The target was a polymerase nucleotidyl transferase domain-containing protein, represented by this sequence: MAKTKEESKIGEIVVELFKQRGLSISKVVVFGSYAAGLQKNDSDIDLIIVSSDFREKSIFEKVELTTGIGWELVKRTKKPFDLMYYSDIEWEEGNSLIINAAKESGKVIYG

The starting design was a minibinder of 72 residues: SLEAQIEALNFQIMLTDQAYDETSKAYDRAVASGKASRERIEALEARLRVLKTKLEGLKEAVYAVQRELISQ

Structure prediction before any mutation:
Amino acid sequence: MAKTKEESKIGEIVVELFKQRGLSISKVVVFGSYAAGLQKNDSDIDLIIVSSDFREKSIFEKVELTTGIGWELVKRTKKPFDLMYYSDIEWEEGNSLIINAAKESGKVIYG
Amino acid sequence: SLEAQIEALNFQIMLTDQAYDETSKAYDRAVASGKASRERIEALEARLRVLKTKLEGLKEAVYAVQRELISQ
């Protein structure tokens, strides 16, 4: 399938948690070994959440806005997540190692 | 708490990635200028390697703490 049931569930949970906090989502991207389909021992999910509400926010401010989201994802899915938060501007214009990896091998699961 | 550890590690990941982005842009500008010393360019390259290694270690640490959380 283009998107798995697990990917759909992850996207739904992220959307719900962002909505509860009044935050918008531009896109949700999985990347790394999970996106490559390394399923036999893959329990690590690299996840990027892109939002225009992160524009001009410091990393500290982004963490304050998203406190508890990672924990809730782990509890609901029983999977470890590596969560990163970027603005739409950072996604489009960054030389970030994480963003570039996601653009090269990632899969958009929402947005 | 494990939740607090995860949040602190994610904060460090984002700081490290931001430093990588800034250093990468500085490297690109230095190369494009044609005027940066060999020493300057080598320092930027070394810093990019350090930041990449640090980022990889932080991601492994987050993974470990999250596995512990799941086991509870």

Two binder helices lay across the site. Helix 1 ran from the target's Trp71, past a hydrophobic patch of Ile59, Phe60 and Val63, over the strand carrying Met84 to Tyr86, and on to the segment from Asn95 to Ile98, where a loop enters a helix. Helix 2 returned past the target's acidic Asp46 and Asp82 toward Pro80, Phe81 and Val74. All structures and binding outcomes described here were computed, and none was measured experimentally.

The first step combined E3M and Y20F in helix 1. The binder's Glu3 had rested against the target's Trp71, and its Tyr20 against the target's Ser96 and Leu97. The pair was predicted to be harmless but no help, and the start remained the working design. Both new side chains kept the same partners, suggesting that neither the charge at position 3 nor the tyrosine hydroxyl had contributed much.

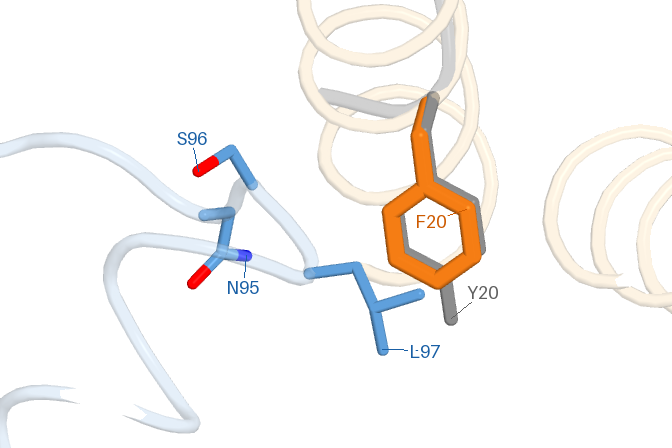
Y20F, with the old side chain in gray, the new one in orange, and the target's Asn95, Ser96 and Leu97 in blue. Dashes in these pictures mark polar contacts in a single prediction; some don't hold up in repeat predictions, and the text doesn't count them.

Next, E3V replaced the same neighbor of the target's Trp71, while Q66L replaced a helix 2 glutamine that touched the target's Val74, Pro80 and Phe81 and hydrogen-bonded to the Phe81 backbone. This variant was less likely to bind, by the model, and was dropped. It could not be placed reliably on the target, so its contacts offered no explanation, although a leucine side chain cannot make the glutamine's hydrogen bond.

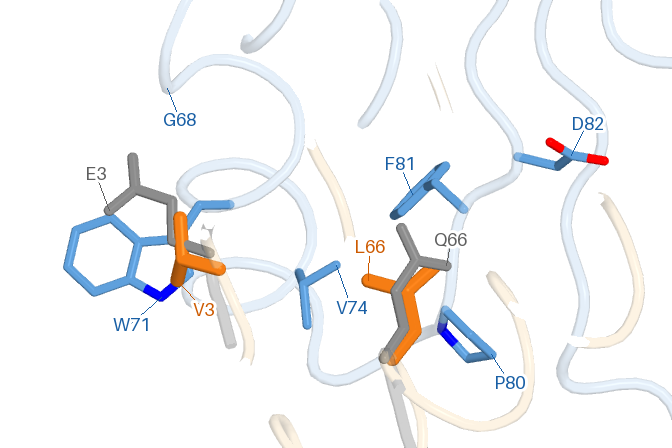
Q66L and E3V, laid onto the earlier design's pose, near the target's Trp71, Val74, Pro80 and Phe81.

E7R and F11D came together in helix 1. The binder's Glu7 had bonded to the backbone of the target's Gly68, and its Phe11 had covered the target's Ile59, Phe60 and Val63. Predicted binding stayed about the same, and neither change was kept. The new arginine reached the target's Val63, while the aspartate scarcely met the patch. Either the aromatic ring was dispensable or the arginine made up for its loss.

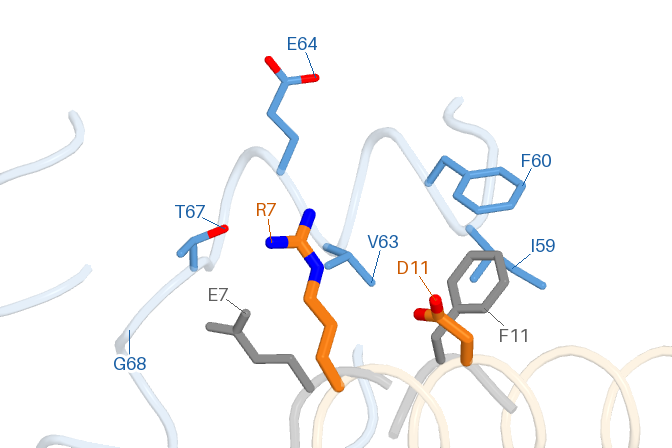
F11D and E7R beside the target's Ile59, Phe60, Val63 and Gly68.

S24A removed the hydroxyl from a helix 1 serine that only grazed the target's Asn95. The change was computed to be neutral and was set aside. Alanine made equally little contact, so the hydroxyl was probably doing little in this design.

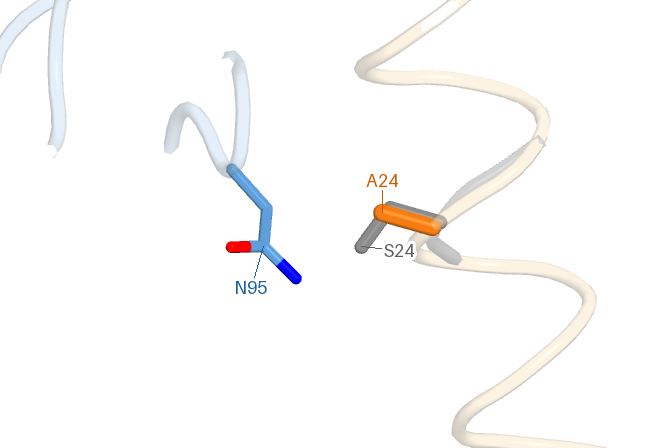
S24A beside the target's Asn95.

In helix 2, K59W replaced a lysine that formed salt bridges with the target's Asp46 and Asp82. By the score, the variant was level with the working design, which stayed in place. Tryptophan lay against the target's Phe31 and Ile98 instead, and this nonpolar contact may have offset the lost charge pairs.

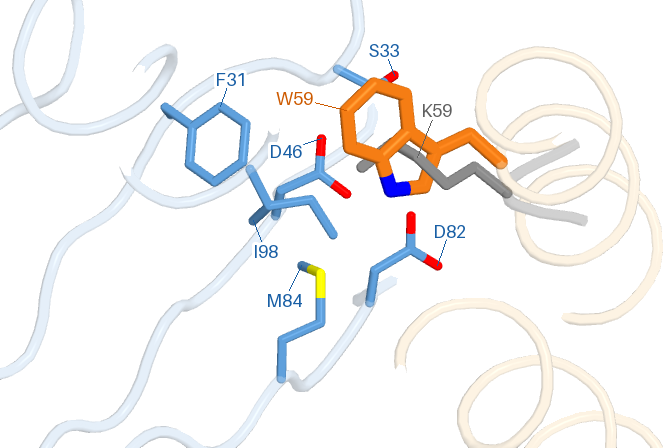
K59W among the target's Phe31, Asp46, Asp82 and Ile98.

The following step, N10H, altered a helix 1 asparagine that hardly reached Leu83 in the target's strand. It was predicted to improve binding greatly, and the variant became the working design. The binder's His10 now sat against Leu83, while its Asp17 gained contact with the target's Met84 and lost hydrogen bonds to the backbone of Leu97 and Ile98. The larger imidazole ring probably filled a gap beside the strand while still offering polar atoms to its backbone.

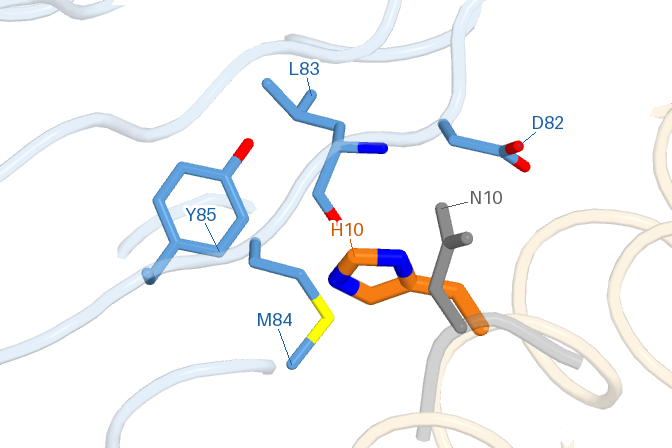
N10H beside the target's strand from Asp82 to Tyr85.

With His10 in place, the binder's Ser24 hydrogen-bonded to the target's Asn95, and S24H exchanged it for a ring. This change was computed to be unfavorable and was discarded. Histidine touched Asn95 without the hydrogen bond, and the binder's Lys25 lost its own contact with that residue. Since alanine had been tolerated earlier, bulk beside the loop seemed the likelier problem.

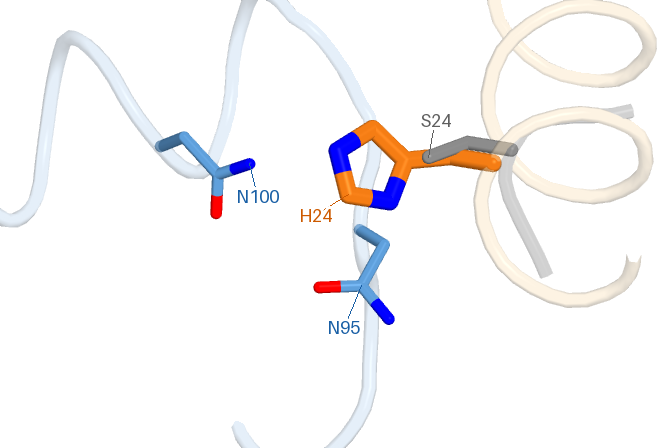
S24H near the target's Asn95 and Asn100.

E3R and F11L then revisited the glutamate on the target's Trp71 and the phenylalanine over its Ile59, Phe60 and Val63. The variant was superior by the score, and both changes entered the working design. The binder's Arg3 stayed on Trp71, and its Leu11 touched only Phe60. Arginine can interact well with an aromatic face, and leucine may have fitted the patch more easily, but neither change was tested alone, so the gain belonged to the pair.

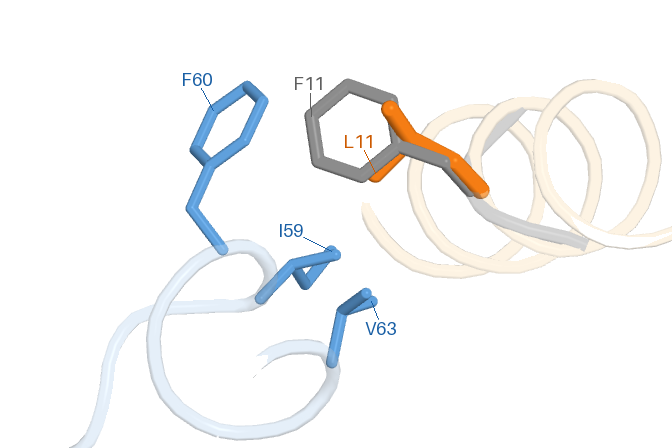
F11L against the target's Ile59, Phe60 and Val63.

K25E reversed the charge of a helix 1 residue that leaned on the target's Asn95. The model found binding about as likely as before, and lysine was retained. Glutamate made only a glancing contact with Asn95, amid a few shifts elsewhere, which suggested that this position did not depend on a positive charge.

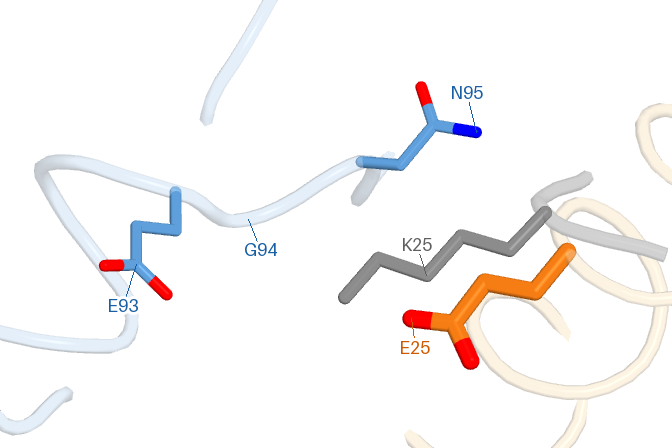
K25E beside the target's Glu93, Gly94 and Asn95.

D17F lay in the middle of helix 1, where aspartate touched the target's Met84, Tyr86 and Ile98 and hydrogen-bonded to Tyr86 and Ser96. It was predicted to impair binding severely and was rejected. Phenylalanine kept the contacts with Met84 and Ile98 but made neither hydrogen bond. The binder's His10 also lost two interactions it had acquired by then, a bond to the target's Leu83 backbone and a contact with Tyr85. The ring apparently both removed a polar anchor and disturbed the fit along the strand.

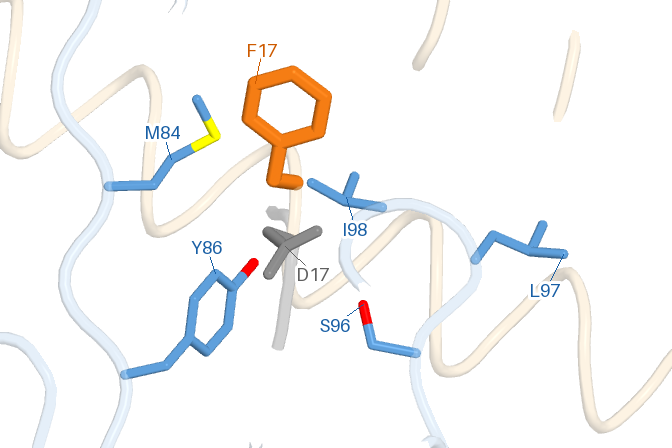
D17F among the target's Met84, Tyr86, Ser96 and Ile98.

One change in each helix followed: L15K, at a leucine touching the target's Ile59, and L55F, at a leucine touching its Leu97 and Ile98. The result was far inferior by the score, so both leucines stayed. The new residues kept the same partners, but the binder's His10, Leu11 and Met14 lost contact with the target's Tyr85, Phe60 and Met84, respectively. A charge beside the hydrophobic patch, extra bulk at position 55, or both may have unseated helix 1.

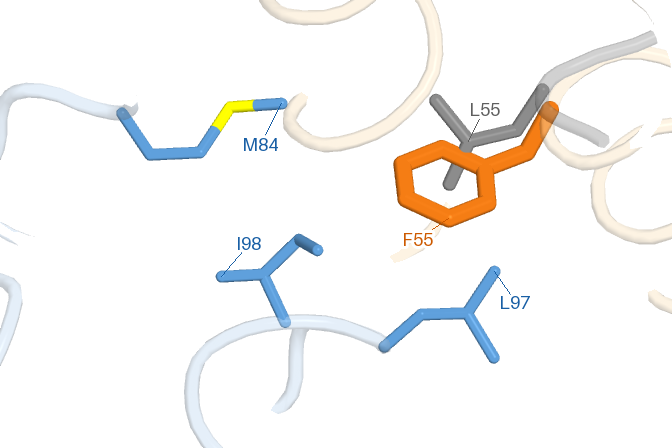
L55F near the target's Met84, Leu97 and Ile98.

Y20D put a small acid in place of the tyrosine lying on the target's Ser96 and Leu97. By the model, this variant was much more likely to bind, and it became the working design. The binder's Asp20 kept both contacts and added a hydrogen bond to the Leu97 backbone, while its Lys25 reached the target's Gly94 and bonded to the Glu93 backbone. Backbone NH groups at the start of a helix often lack partners, so a carboxylate probably suited this spot in a way that neither tyrosine nor phenylalanine could.

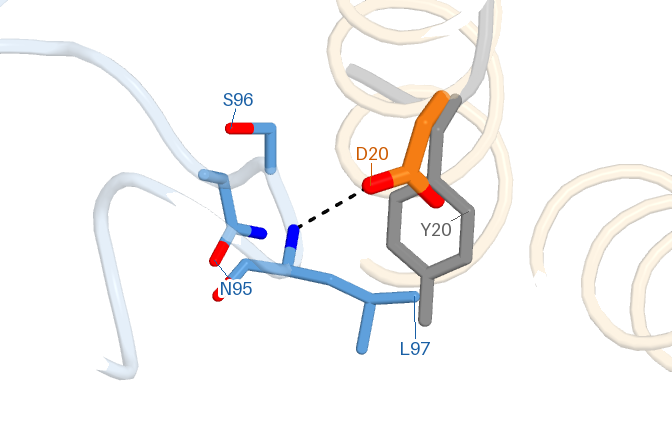
Y20D beside the target's Asn95, Ser96 and Leu97.

K52M and Q66M introduced two methionines into helix 2. The lysine had touched the target's Leu97, and the glutamine had touched its Val74 and Pro80 while bonding to the Phe81 backbone. Together the changes were predicted to be harmful, and they were not kept. Both methionines stayed against the same residues, but the backbone hydrogen bond was gone. That loss was a plausible cause, though this step could not separate the two changes.

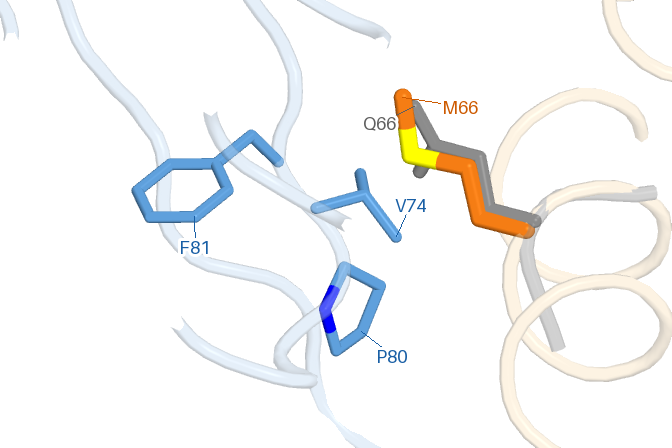
Q66M against the target's Val74, Pro80 and Phe81.

Q66Y, made alone, replaced the same glutamine and its link to the target's Phe81 backbone. It was computed to be unfavorable, and glutamine remained. Tyrosine lay against the target's Val74, Pro80 and Phe81 without the hydrogen bond, and renewed salt bridges from the binder's Lys59 did not compensate. All three variants lacking Gln66 had now fared worse, which pointed to a need for its amide.

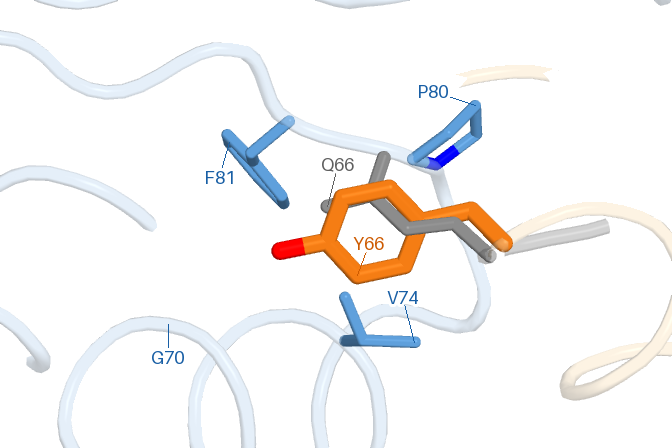
Q66Y near the target's Gly70, Val74, Pro80 and Phe81.

L11V shortened the helix 1 leucine resting on the target's Phe60. Predicted binding was essentially unchanged, and the working design kept leucine. Valine still reached Phe60, consistent with a position that asked little of its side chain.

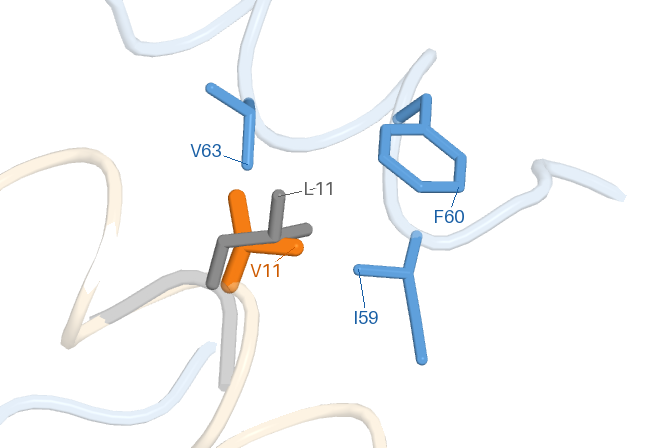
L11V beside the target's Ile59, Phe60 and Val63.

D20E lengthened the acid that touched the target's Ser96 and Leu97 and bonded to the Leu97 backbone. The two versions were comparable by the score, so aspartate stayed. Glutamate preserved all of these interactions, suggesting that the carboxylate mattered more than the exact length of the side chain.

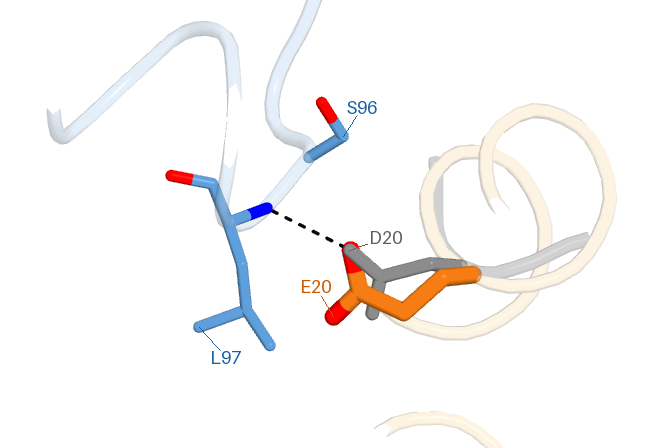
D20E beside the target's Ser96 and Leu97.

K52L replaced the helix 2 lysine lying along the target's Leu97. It was predicted to be harmless, without any gain, and was not adopted. Leucine only brushed Leu97, so the lysine's contact appeared dispensable. This also made Q66M the likelier source of the earlier setback with two methionines.

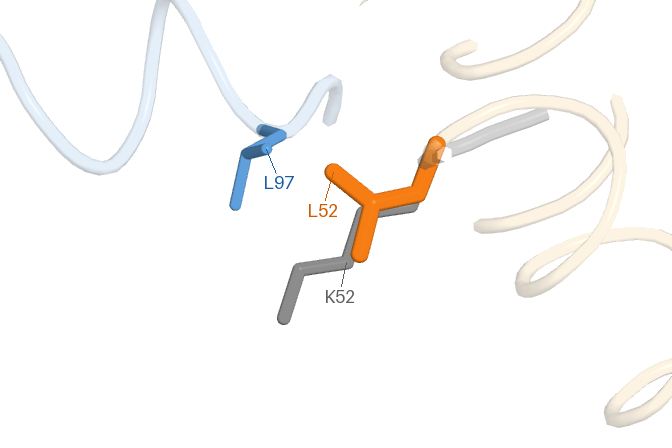
K52L near the target's Leu97.

The best design overall carried E3R, N10H, F11L and Y20D and was, by the model, far more likely to bind than the start. Its sequence was: SLRAQIEALHLQIMLTDQADDETSKAYDRAVASGKASRERIEALEARLRVLKTKLEGLKEAVYAVQRELISQ

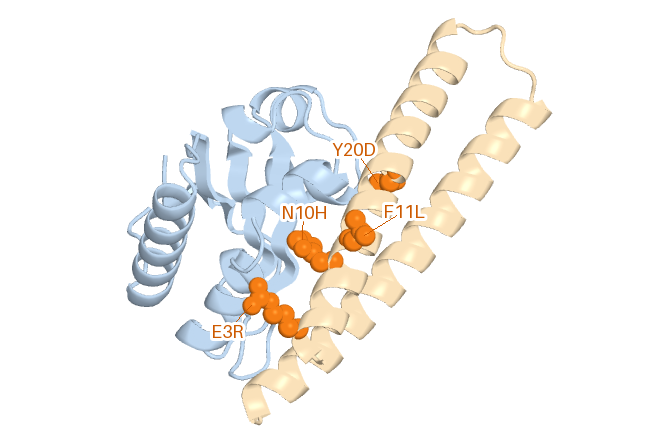
The whole final complex, with the target in pale blue, the binder in pale orange, and the side chains that differ from the start as orange spheres.

The final interface was modelled with confidence, and the predictions above all favored polar groups matched to the target's backbone and hydroxyls. On helix 1, that meant histidine at position 10 for the target's Leu83 backbone and Tyr85, aspartate at 17 for its Tyr86 and Ser96, and either aspartate or glutamate at 20 for its Leu97 backbone. On helix 2, it meant glutamine at 66 for the target's Phe81 backbone.

Around these anchors, the favored design kept leucines at 15 and 55 against the target's Ile59 and Ile98, and paired arginine at 3, on the target's Trp71, with leucine at 11, on its Phe60, where valine served about as well. The binder's Met14, Leu69 and Ile70 supplied further nonpolar contact but were never varied, while positions 25, 52 and 59 each tolerated a substitution. The predictions disfavored a bulky residue at 24, the combination of lysine at 15 with phenylalanine at 55, and any trade of the hydrogen bonds at 17 or 66 for hydrophobic contact alone.